Swaps in a minibinder against a Bicyclus anynana metalloendopeptidase

The target is a metalloendopeptidase from Bicyclus anynana.

Target sequence: GRPTGCYAHVGFSNNRGVHTLNLARPGCMHNMIIIHELLHNLGFFHMQSAYERYNYVRINWANIRQGSAHNFYRMQRSQVNLLGLPYEYQSCMHYSTHAFSINGQPTIVATRSFSGTMGHMVYVTHWDWVRLRRHYNCPGAWNERDMQELKEEVERTRPLMYSSLPQTEAVDKEIESTL

Starting binder sequence: SFMSEVRKLAEELLEIVEKTDNEEVKSYKQVLLDIRFFQKMLNKERADKIIEPYLLFIKKQIEQALKEEAEANQ

Folding the sequences together gives this model.
Amino acid sequence: GRPTGCYAHVGFSNNRGVHTLNLARPGCMHNMIIIHELLHNLGFFHMQSAYERYNYVRINWANIRQGSAHNFYRMQRSQVNLLGLPYEYQSCMHYSTHAFSINGQPTIVATRSFSGTMGHMVYVTHWDWVRLRRHYNCPGAWNERDMQELKEEVERTRPLMYSSLPQTEAVDKEIESTL
Amino acid sequence: SFMSEVRKLAEELLEIVEKTDNEEVKSYKQVLLDIRFFQKMLNKERADKIIEPYLLFIKKQIEQALKEEAEANQ
């Protein structure tokens, strides 16, 4: 029968410089998974892949599903940078605390205080938008006034339907399947 | 222009989503709004080239959902 939950099988070919879109037809498509994959194609890696991540998170390697440790490897400084913005635990490109967990225990632990939920995948944050604009060298991407205007616009357009967080396990499962 | 065609596609899909009673089709509204925001904020042809396949994928999903609805109502 037709599924009532939003679980879709999403395929993604990660060939350098050329991406073949291979998304399975879903019965119900999770919007943030589409956006997450689009951001990869637009040039974004996972936030916790940043070279500087060692200042912000600890990886509990023993809790990671066998064969999946490579998903937590840190990129070289030359491959990924924060574009002058803070490390963001709430980024839609950040894993949740339990991504790839074999035993229900955290695989990623914050070492700094932060507000909100790590890797919630509910909406694209204003810092995600600023990072994207900087990556593309958009006019005003480095200007403080323009960043404040963008923040206000993002907050004004954030849909009310995102007022509750999705189930983390279901979101994690979708993200894990796209790798 | 290529950019205008990709943006027209996004607007056409949003129009369909706004007018429909089909719940599966309605579920694409937020991702289409986000994509339109990407197009506005980036305003770059190379970004629109990356975006276009996602819009075509969503279009195909919408068309299939409407086709299934039409067949179910026969």
């Amino acid at each position: 029968g037709r599924p009532t939950g939003c679980y879709a099988h999403v395929g993604f070919s990660n060939n350098r410089g050329v991406h073949t879109l291979n998304l399975a037809r879903p019965g119900c498509m999770h919007n943030m998974i589409i956006i997450h994959e689009l951001l990869h194609n637009l040039g974004f890696f996972h936030m916790q892949s940043a070279y500087e991540r060692y200042n912000y998170v600890r990886i509990n390697w023993a809790n990671i599903r066998q064969g999946s440790a490579h998903n937590f490897y840190r990129m070289q400084r030359s491959q990924v940078n924060l574009l002058g913005l803070p490390y963001e635990y709430q980024s839609c490109m950040h894993y949740s605390t339990h991504a790839f967990s074999i035993n229900g225990q955290p695989t990623i632990v914050a070492t700094r205080s932060f507000s909100g939920t790590m890797g919630h995948m509910v909406y694209v944050t204003h810092w995600d938008w600023v990072r994207l604009r900087r990556h593309y060298n958009c006019p005003g991407a480095w200007n403080e006034r323009d960043m404040q205007e963008l923040k206000e616009e993002v907050e004004r357009t954030r849909p009310l339907m995102y007022s509750s967080l999705p189930q983390t396990e279901a979101v994690d499962k979708e993200i894990e399947s796209t790798l | 222009s290529f950019m205008s065609e990709v943006r027209k596609l996004a607007e056409e899909l949003l129009e369909i989503v706004e007018k429909t009673d089909n719940e599966e089709v309605k579920s694409y509204k937020q991702v289409l709004l986000d994509i339109r925001f990407f197009q506005k904020m980036l305003n770059k042809e190379r970004a629109d080239k990356i975006i276009e396949p996602y819009l075509l994928f969503i279009k195909k999903q919408i068309e299939q959902a409407l086709k299934e609805e039409a067949e179910a109502n026969q």

All structures and outcomes here come from computation, and none has been measured in an experiment.

Design 1. The swap V31P, in the binder's second helix, makes a poorer predicted binder than the starting design, which remains the reference. Valine rests against target N31, I34 and I35, whereas proline reaches only N31, and binder A47 also loses touch with target Y136. Proline probably costs both nonpolar contact and helix stability, since it cannot donate a backbone hydrogen bond.

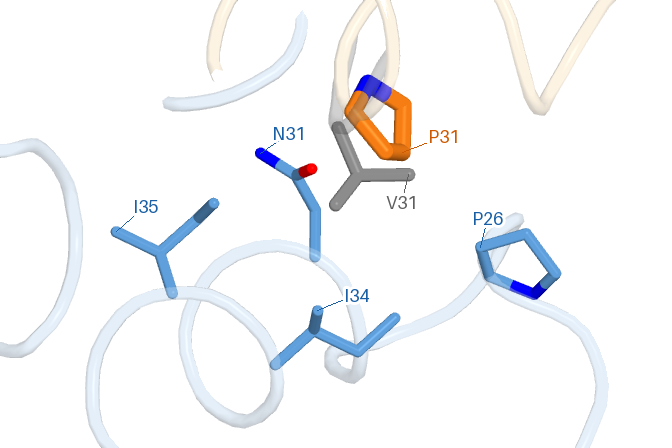
V31P beside target N31, I34 and I35, with the old side chain in gray, the new one in orange and target residues in blue. The close-ups each come from a single predicted structure, whose polar contacts are dashed; some don't hold up in repeat predictions, and the text doesn't count them.

Design 2. With K40H in the second helix and Y54I in the third, computed binding goes down, and neither swap is kept. K40 forms a salt bridge with target E153, while the shorter, mostly neutral histidine finds no lasting partner. Y54 lies against target L21, I34, E37, L38 and N41, hydrogen bonding to N41 and the E37 backbone; isoleucine retains only L38. Either loss could account for the result.

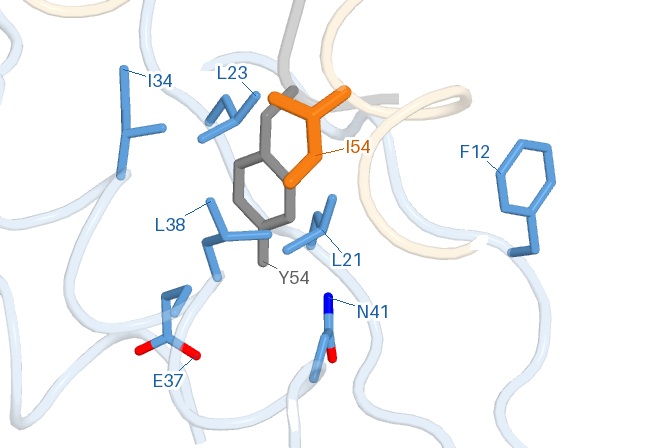
Y54I with target L21, I34, E37, L38 and N41.

Design 3. F57L, in the third helix, leaves predicted affinity about level, so the reference stands. Phenylalanine touches target L23 and M29, and leucine holds on to L23 alone. The contact with M29 appears to contribute little.

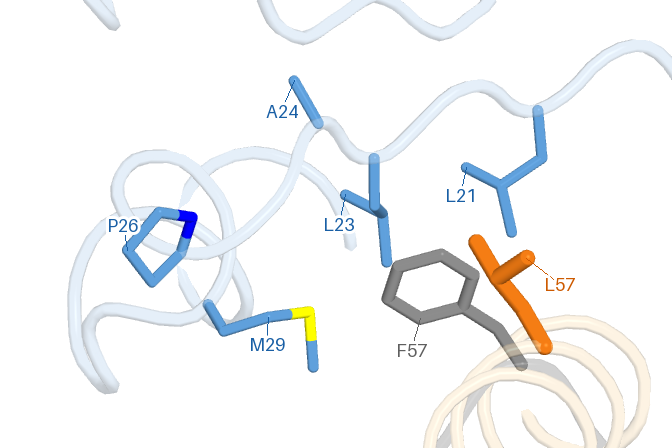
F57L near target L23 and M29.

Design 4. The second-helix swap F37Y is disfavored by the calculation and is dropped. Phenylalanine nestles among target W129, L150, E153 and V154. Tyrosine keeps W129 and E153 and adds a hydrogen bond to the latter, but gives up L150 and V154, while binder A47 leaves target Y136. The new polar bond apparently does not repay the lost nonpolar packing.

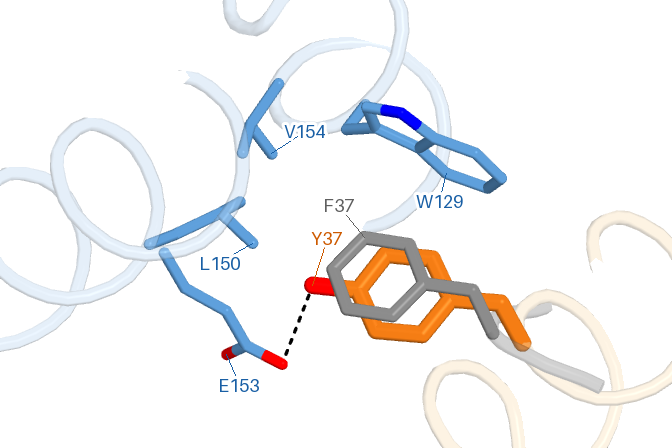
F37Y among target W129, L150, E153 and V154.

Design 5. When Y28F and F38Y are made together in the second helix, predicted affinity falls sharply, and the reference is unchanged. In the reference, Y28 touches target M29, and F38 is enclosed by target I35, L38, L39, L42, W129 and L132. After the swaps, the binder cannot be placed reliably, so the new contacts are unknown. A hydroxyl pushed into the hydrophobic pocket around F38 is a plausible cause, though that swap is not tested alone.

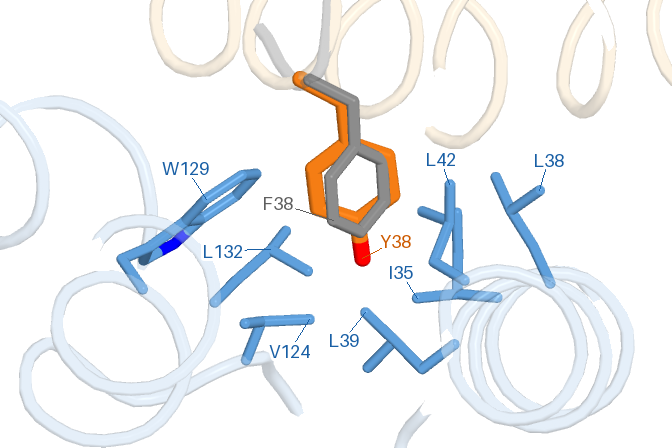
F38Y with target I35, L38, L39, L42, W129 and L132.

Design 6. L42A in the second helix and P53K in the third give a better predicted binder, which becomes the reference with both swaps. The binder's leucine contacts target L42, L132 and Y136, and alanine keeps only Y136. P53 has no consistent contact, and lysine just grazes target N41. The binder also shifts on the target: Q30 gains a backbone hydrogen bond with target Y162, D34 meets target W129, and binder I35 meets target L38. Some contacts go, including M41's backbone hydrogen bond with target R133. A smaller side chain may let the binder settle differently, and removing proline may steady the third helix, but the two effects cannot be separated.

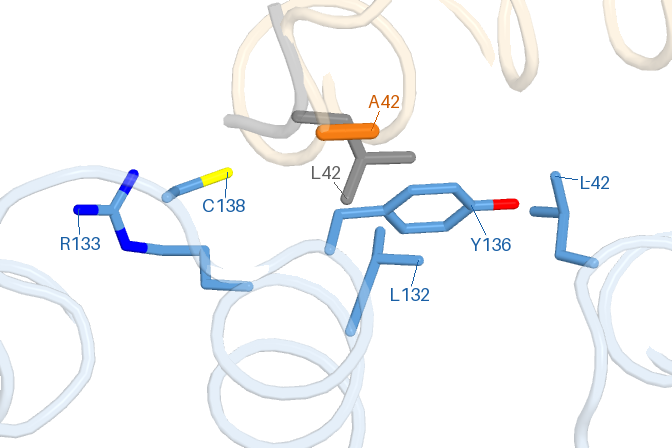
L42A beside target L42, L132 and Y136.

Design 7. Carrying Y54D and A65Q, both in the third helix, the binder is much less likely to bind, by the model, and both are discarded. The Y54 ring covers target I34, E37, L38 and N41, whereas aspartate only brushes L38 and N41 and makes neither of tyrosine's hydrogen bonds. Binder position 65 is marginally in touch with target R25 before and after. This suggests that the cost lies in trading a broad ring for a short acid near target E37, although no design isolates it.

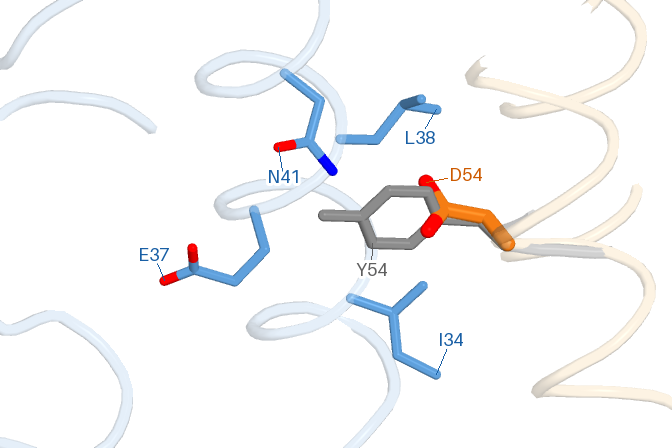
Y54D with target I34, E37, L38 and N41.

Design 8. V31W, in the second helix, sends computed binding steeply down and is not retained. In the reference, valine fits against target N31, I34, I35 and Y162, with a backbone hydrogen bond to Y162. With tryptophan, no dependable binding arrangement emerges. The likeliest reading is that this space suits a compact side chain and cannot take an indole ring.

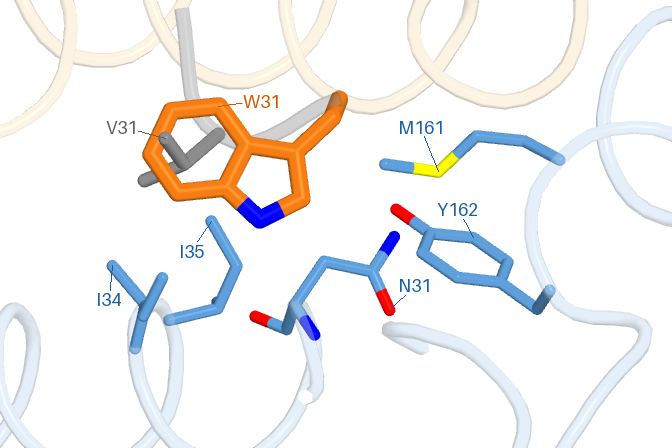
V31W near target N31, I34, I35 and Y162.

Design 9. The third-helix swap F57I is strongly disfavored by the calculation, so phenylalanine stays. Since the shift in design 6, F57 lies on target P26 and I34, and isoleucine makes no stable contact at all. Leucine is tolerated in design 3, so losing the ring is an incomplete explanation. Isoleucine's branching close to the backbone may fit badly, or the shifted binder may be more sensitive here.

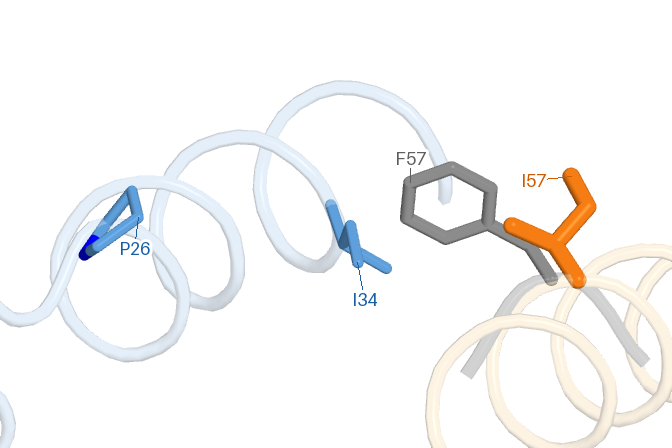
F57I beside target P26 and I34.

Design 10. Predicted affinity rises with Y54F in the third helix, and this design becomes the reference. Phenylalanine gives up the hydrogen bonds to target N41 and the E37 backbone, yet still covers I34, E37, L38 and N41 and also reaches F12. Binder M41 regains its backbone hydrogen bond with target R133. Taken with the isoleucine and aspartate designs, this suggests that the site values the aromatic ring and can do without the hydroxyl.

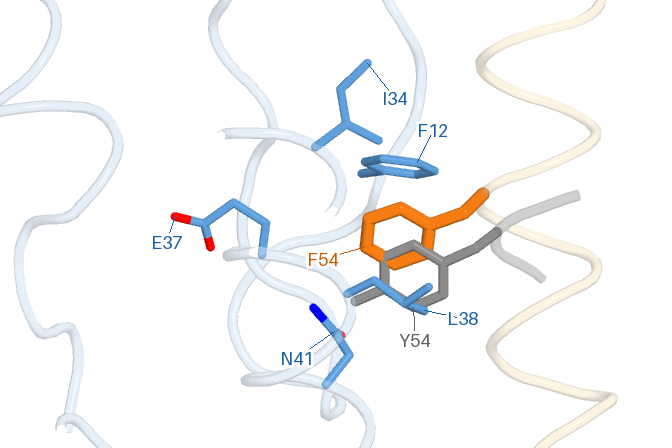
Y54F with target F12, I34, E37, L38 and N41.

Design 11. M41Y, in the second helix, yields a far poorer predicted binder and is set aside. Methionine lies among target W129, R133 and L150. Tyrosine keeps R133, including the backbone hydrogen bond, and L150, but loses W129 while forming a hydrogen bond to E153. Elsewhere, small gains at binder Y28, D34 and F38 accompany losses at A42 and F57. A flexible nonpolar chain seems to fit beside W129 better than a rigid ring with a polar tip.

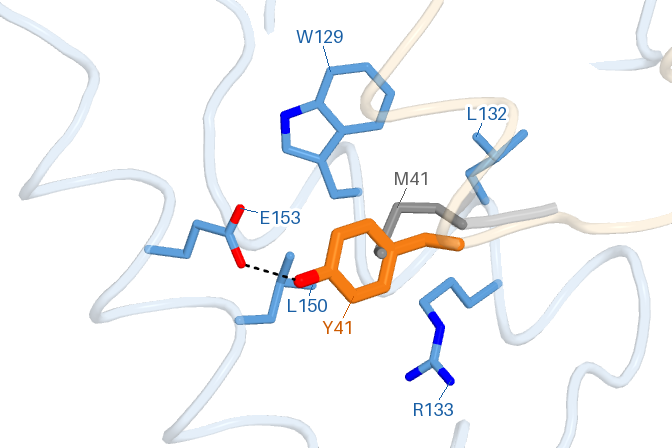
M41Y among target W129, R133, L150 and E153.

Design 12. Computed binding is essentially unchanged by E24D in the second helix, and the reference keeps glutamate. Both acids form a salt bridge with target R25. Aspartate touches target P26 in place of glutamate's packing against R25, and binder F57 slips off target I34. With the charge pair preserved, side-chain length seems to matter little.

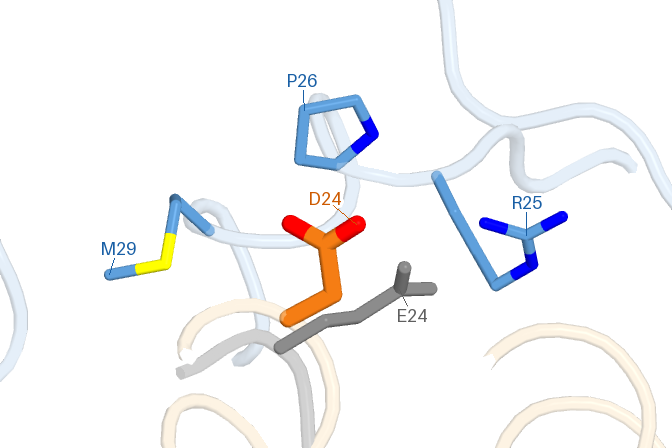
D24 replacing E24 beside target R25 and P26.

Design 13. The second-helix swap D34N is favored by the calculation and is carried into a new reference. Aspartate touches target W129 and hydrogen bonds to Y162. Asparagine keeps that bond but packs against target I35, M161 and Y162 instead. Binder F37 exchanges target L150 for M161, and F38 recovers target L42, while contacts at binder S27 and F57 are lost. A neutral amide is probably easier than a charged carboxylate to bury among these largely nonpolar neighbors.

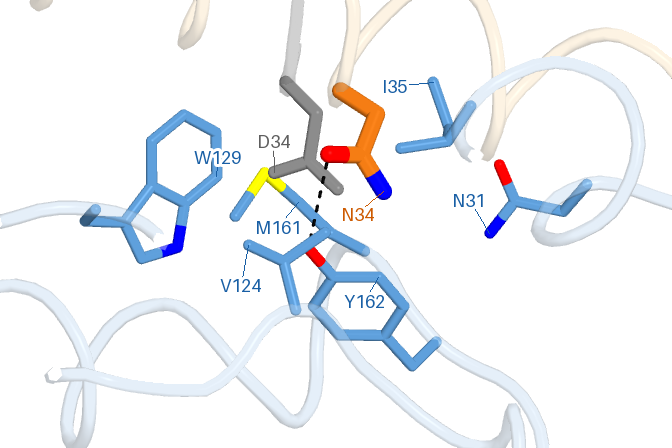
D34N with target I35, W129, M161 and Y162.

Design 14. F37Y in the second helix, paired with A47P in the third, makes the binder less likely to bind, by the model, and neither swap is adopted. F37 now contacts target W129, E153, V154 and M161. Tyrosine adds hydrogen bonds to E153 and T157 but again loses V154. Proline touches target Y136 as alanine does, yet binder A42 and K44 both come away from that residue. The result agrees with design 4, though the proline may share the cost.

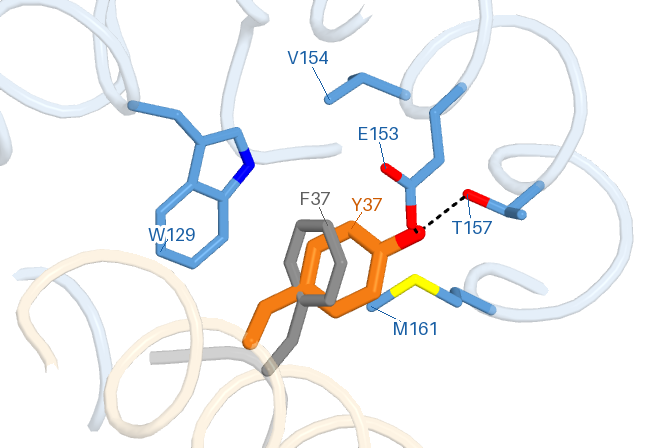
F37Y among target W129, E153, V154, T157 and M161.

Design 15. With F37I in the second helix, predicted affinity falls a long way, and the reference holds. Isoleucine touches only target W129, leaving E153, V154 and M161 behind. Binder Q30 also loses its packing on target Y162, and R46 its packing on Y136, despite gains at binder S27 and K53. As isoleucine and tyrosine both do worse here, the site seems to need a side chain that is both broad and nonpolar.

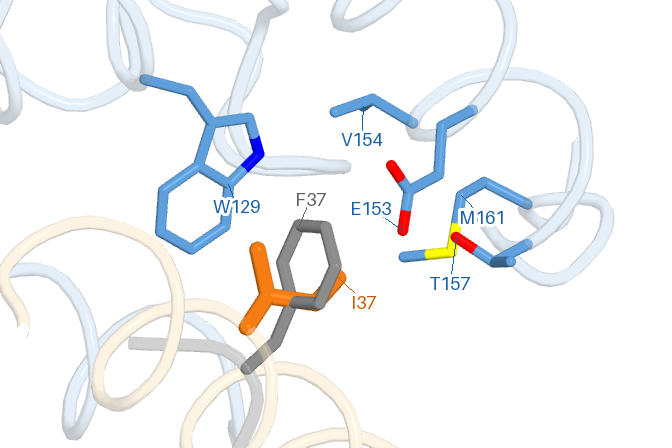
F37I with target W129, E153, V154 and M161.

Design 16. Y28M, in the second helix, is neither favored nor disfavored by the calculation and is not carried forward. Tyrosine has no persistent contact in the reference, while methionine reaches target M29. Binder K53 and F54 pick up target F12, and V31 loses target I35. These changes either offset one another or count for little.

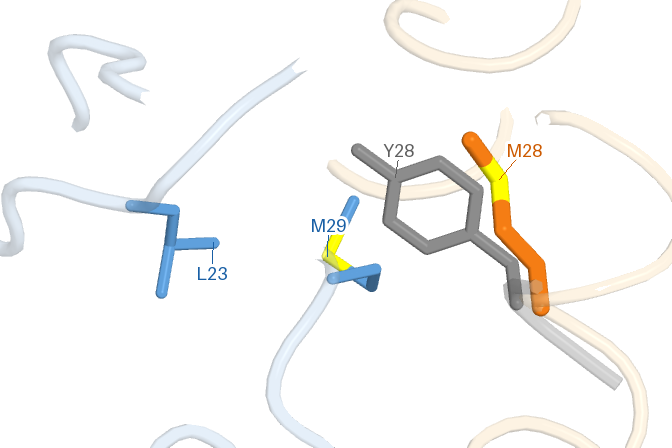
Y28M near target L23 and M29.

The best design overall is design 13, which carries D34N, L42A, P53K and Y54F. It is a far better predicted binder than the starting design, and its interface is modelled with confidence.

Final binder sequence: SFMSEVRKLAEELLEIVEKTDNEEVKSYKQVLLNIRFFQKMANKERADKIIEKFLLFIKKQIEQALKEEAEANQ

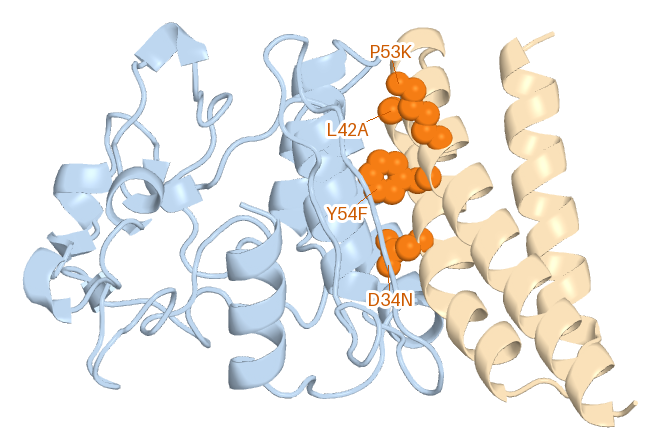
The whole final complex, with the target in pale blue, the binder in pale orange and the side chains that differ from the start as orange spheres.

For this target, the predictions favor a largely nonpolar face built from the binder's second and third helices. Phenylalanine suits binder position 37 against target W129 and V154, position 38 in the pocket lined by target I35, L38, L39, L42, W129 and L132, and position 54 across target I34, E37, L38 and N41. Compact valine is preferred at binder position 31, flexible methionine at 41, and neutral asparagine at 34, beside target M161 and Y162. Alanine at 42 and lysine at 53 are favored as a pair. Around this core, binder Q30 hydrogen bonds to target Y162 and S163, K40 pairs with target E153, and A42, K44, R46 and A47 surround target Y136, although their separate contributions are untested.

The predictions argue against proline or tryptophan at binder position 31, isoleucine at 37 or 57, and tyrosine at 37 or 41. Designs with tyrosine at 38, or isoleucine or aspartate at 54, also fare worse, though each includes a second swap. Positions 24 and 28 tolerate the swaps tried alone there. Across these designs, an added hydrogen bond is generally not predicted to make up for lost nonpolar packing.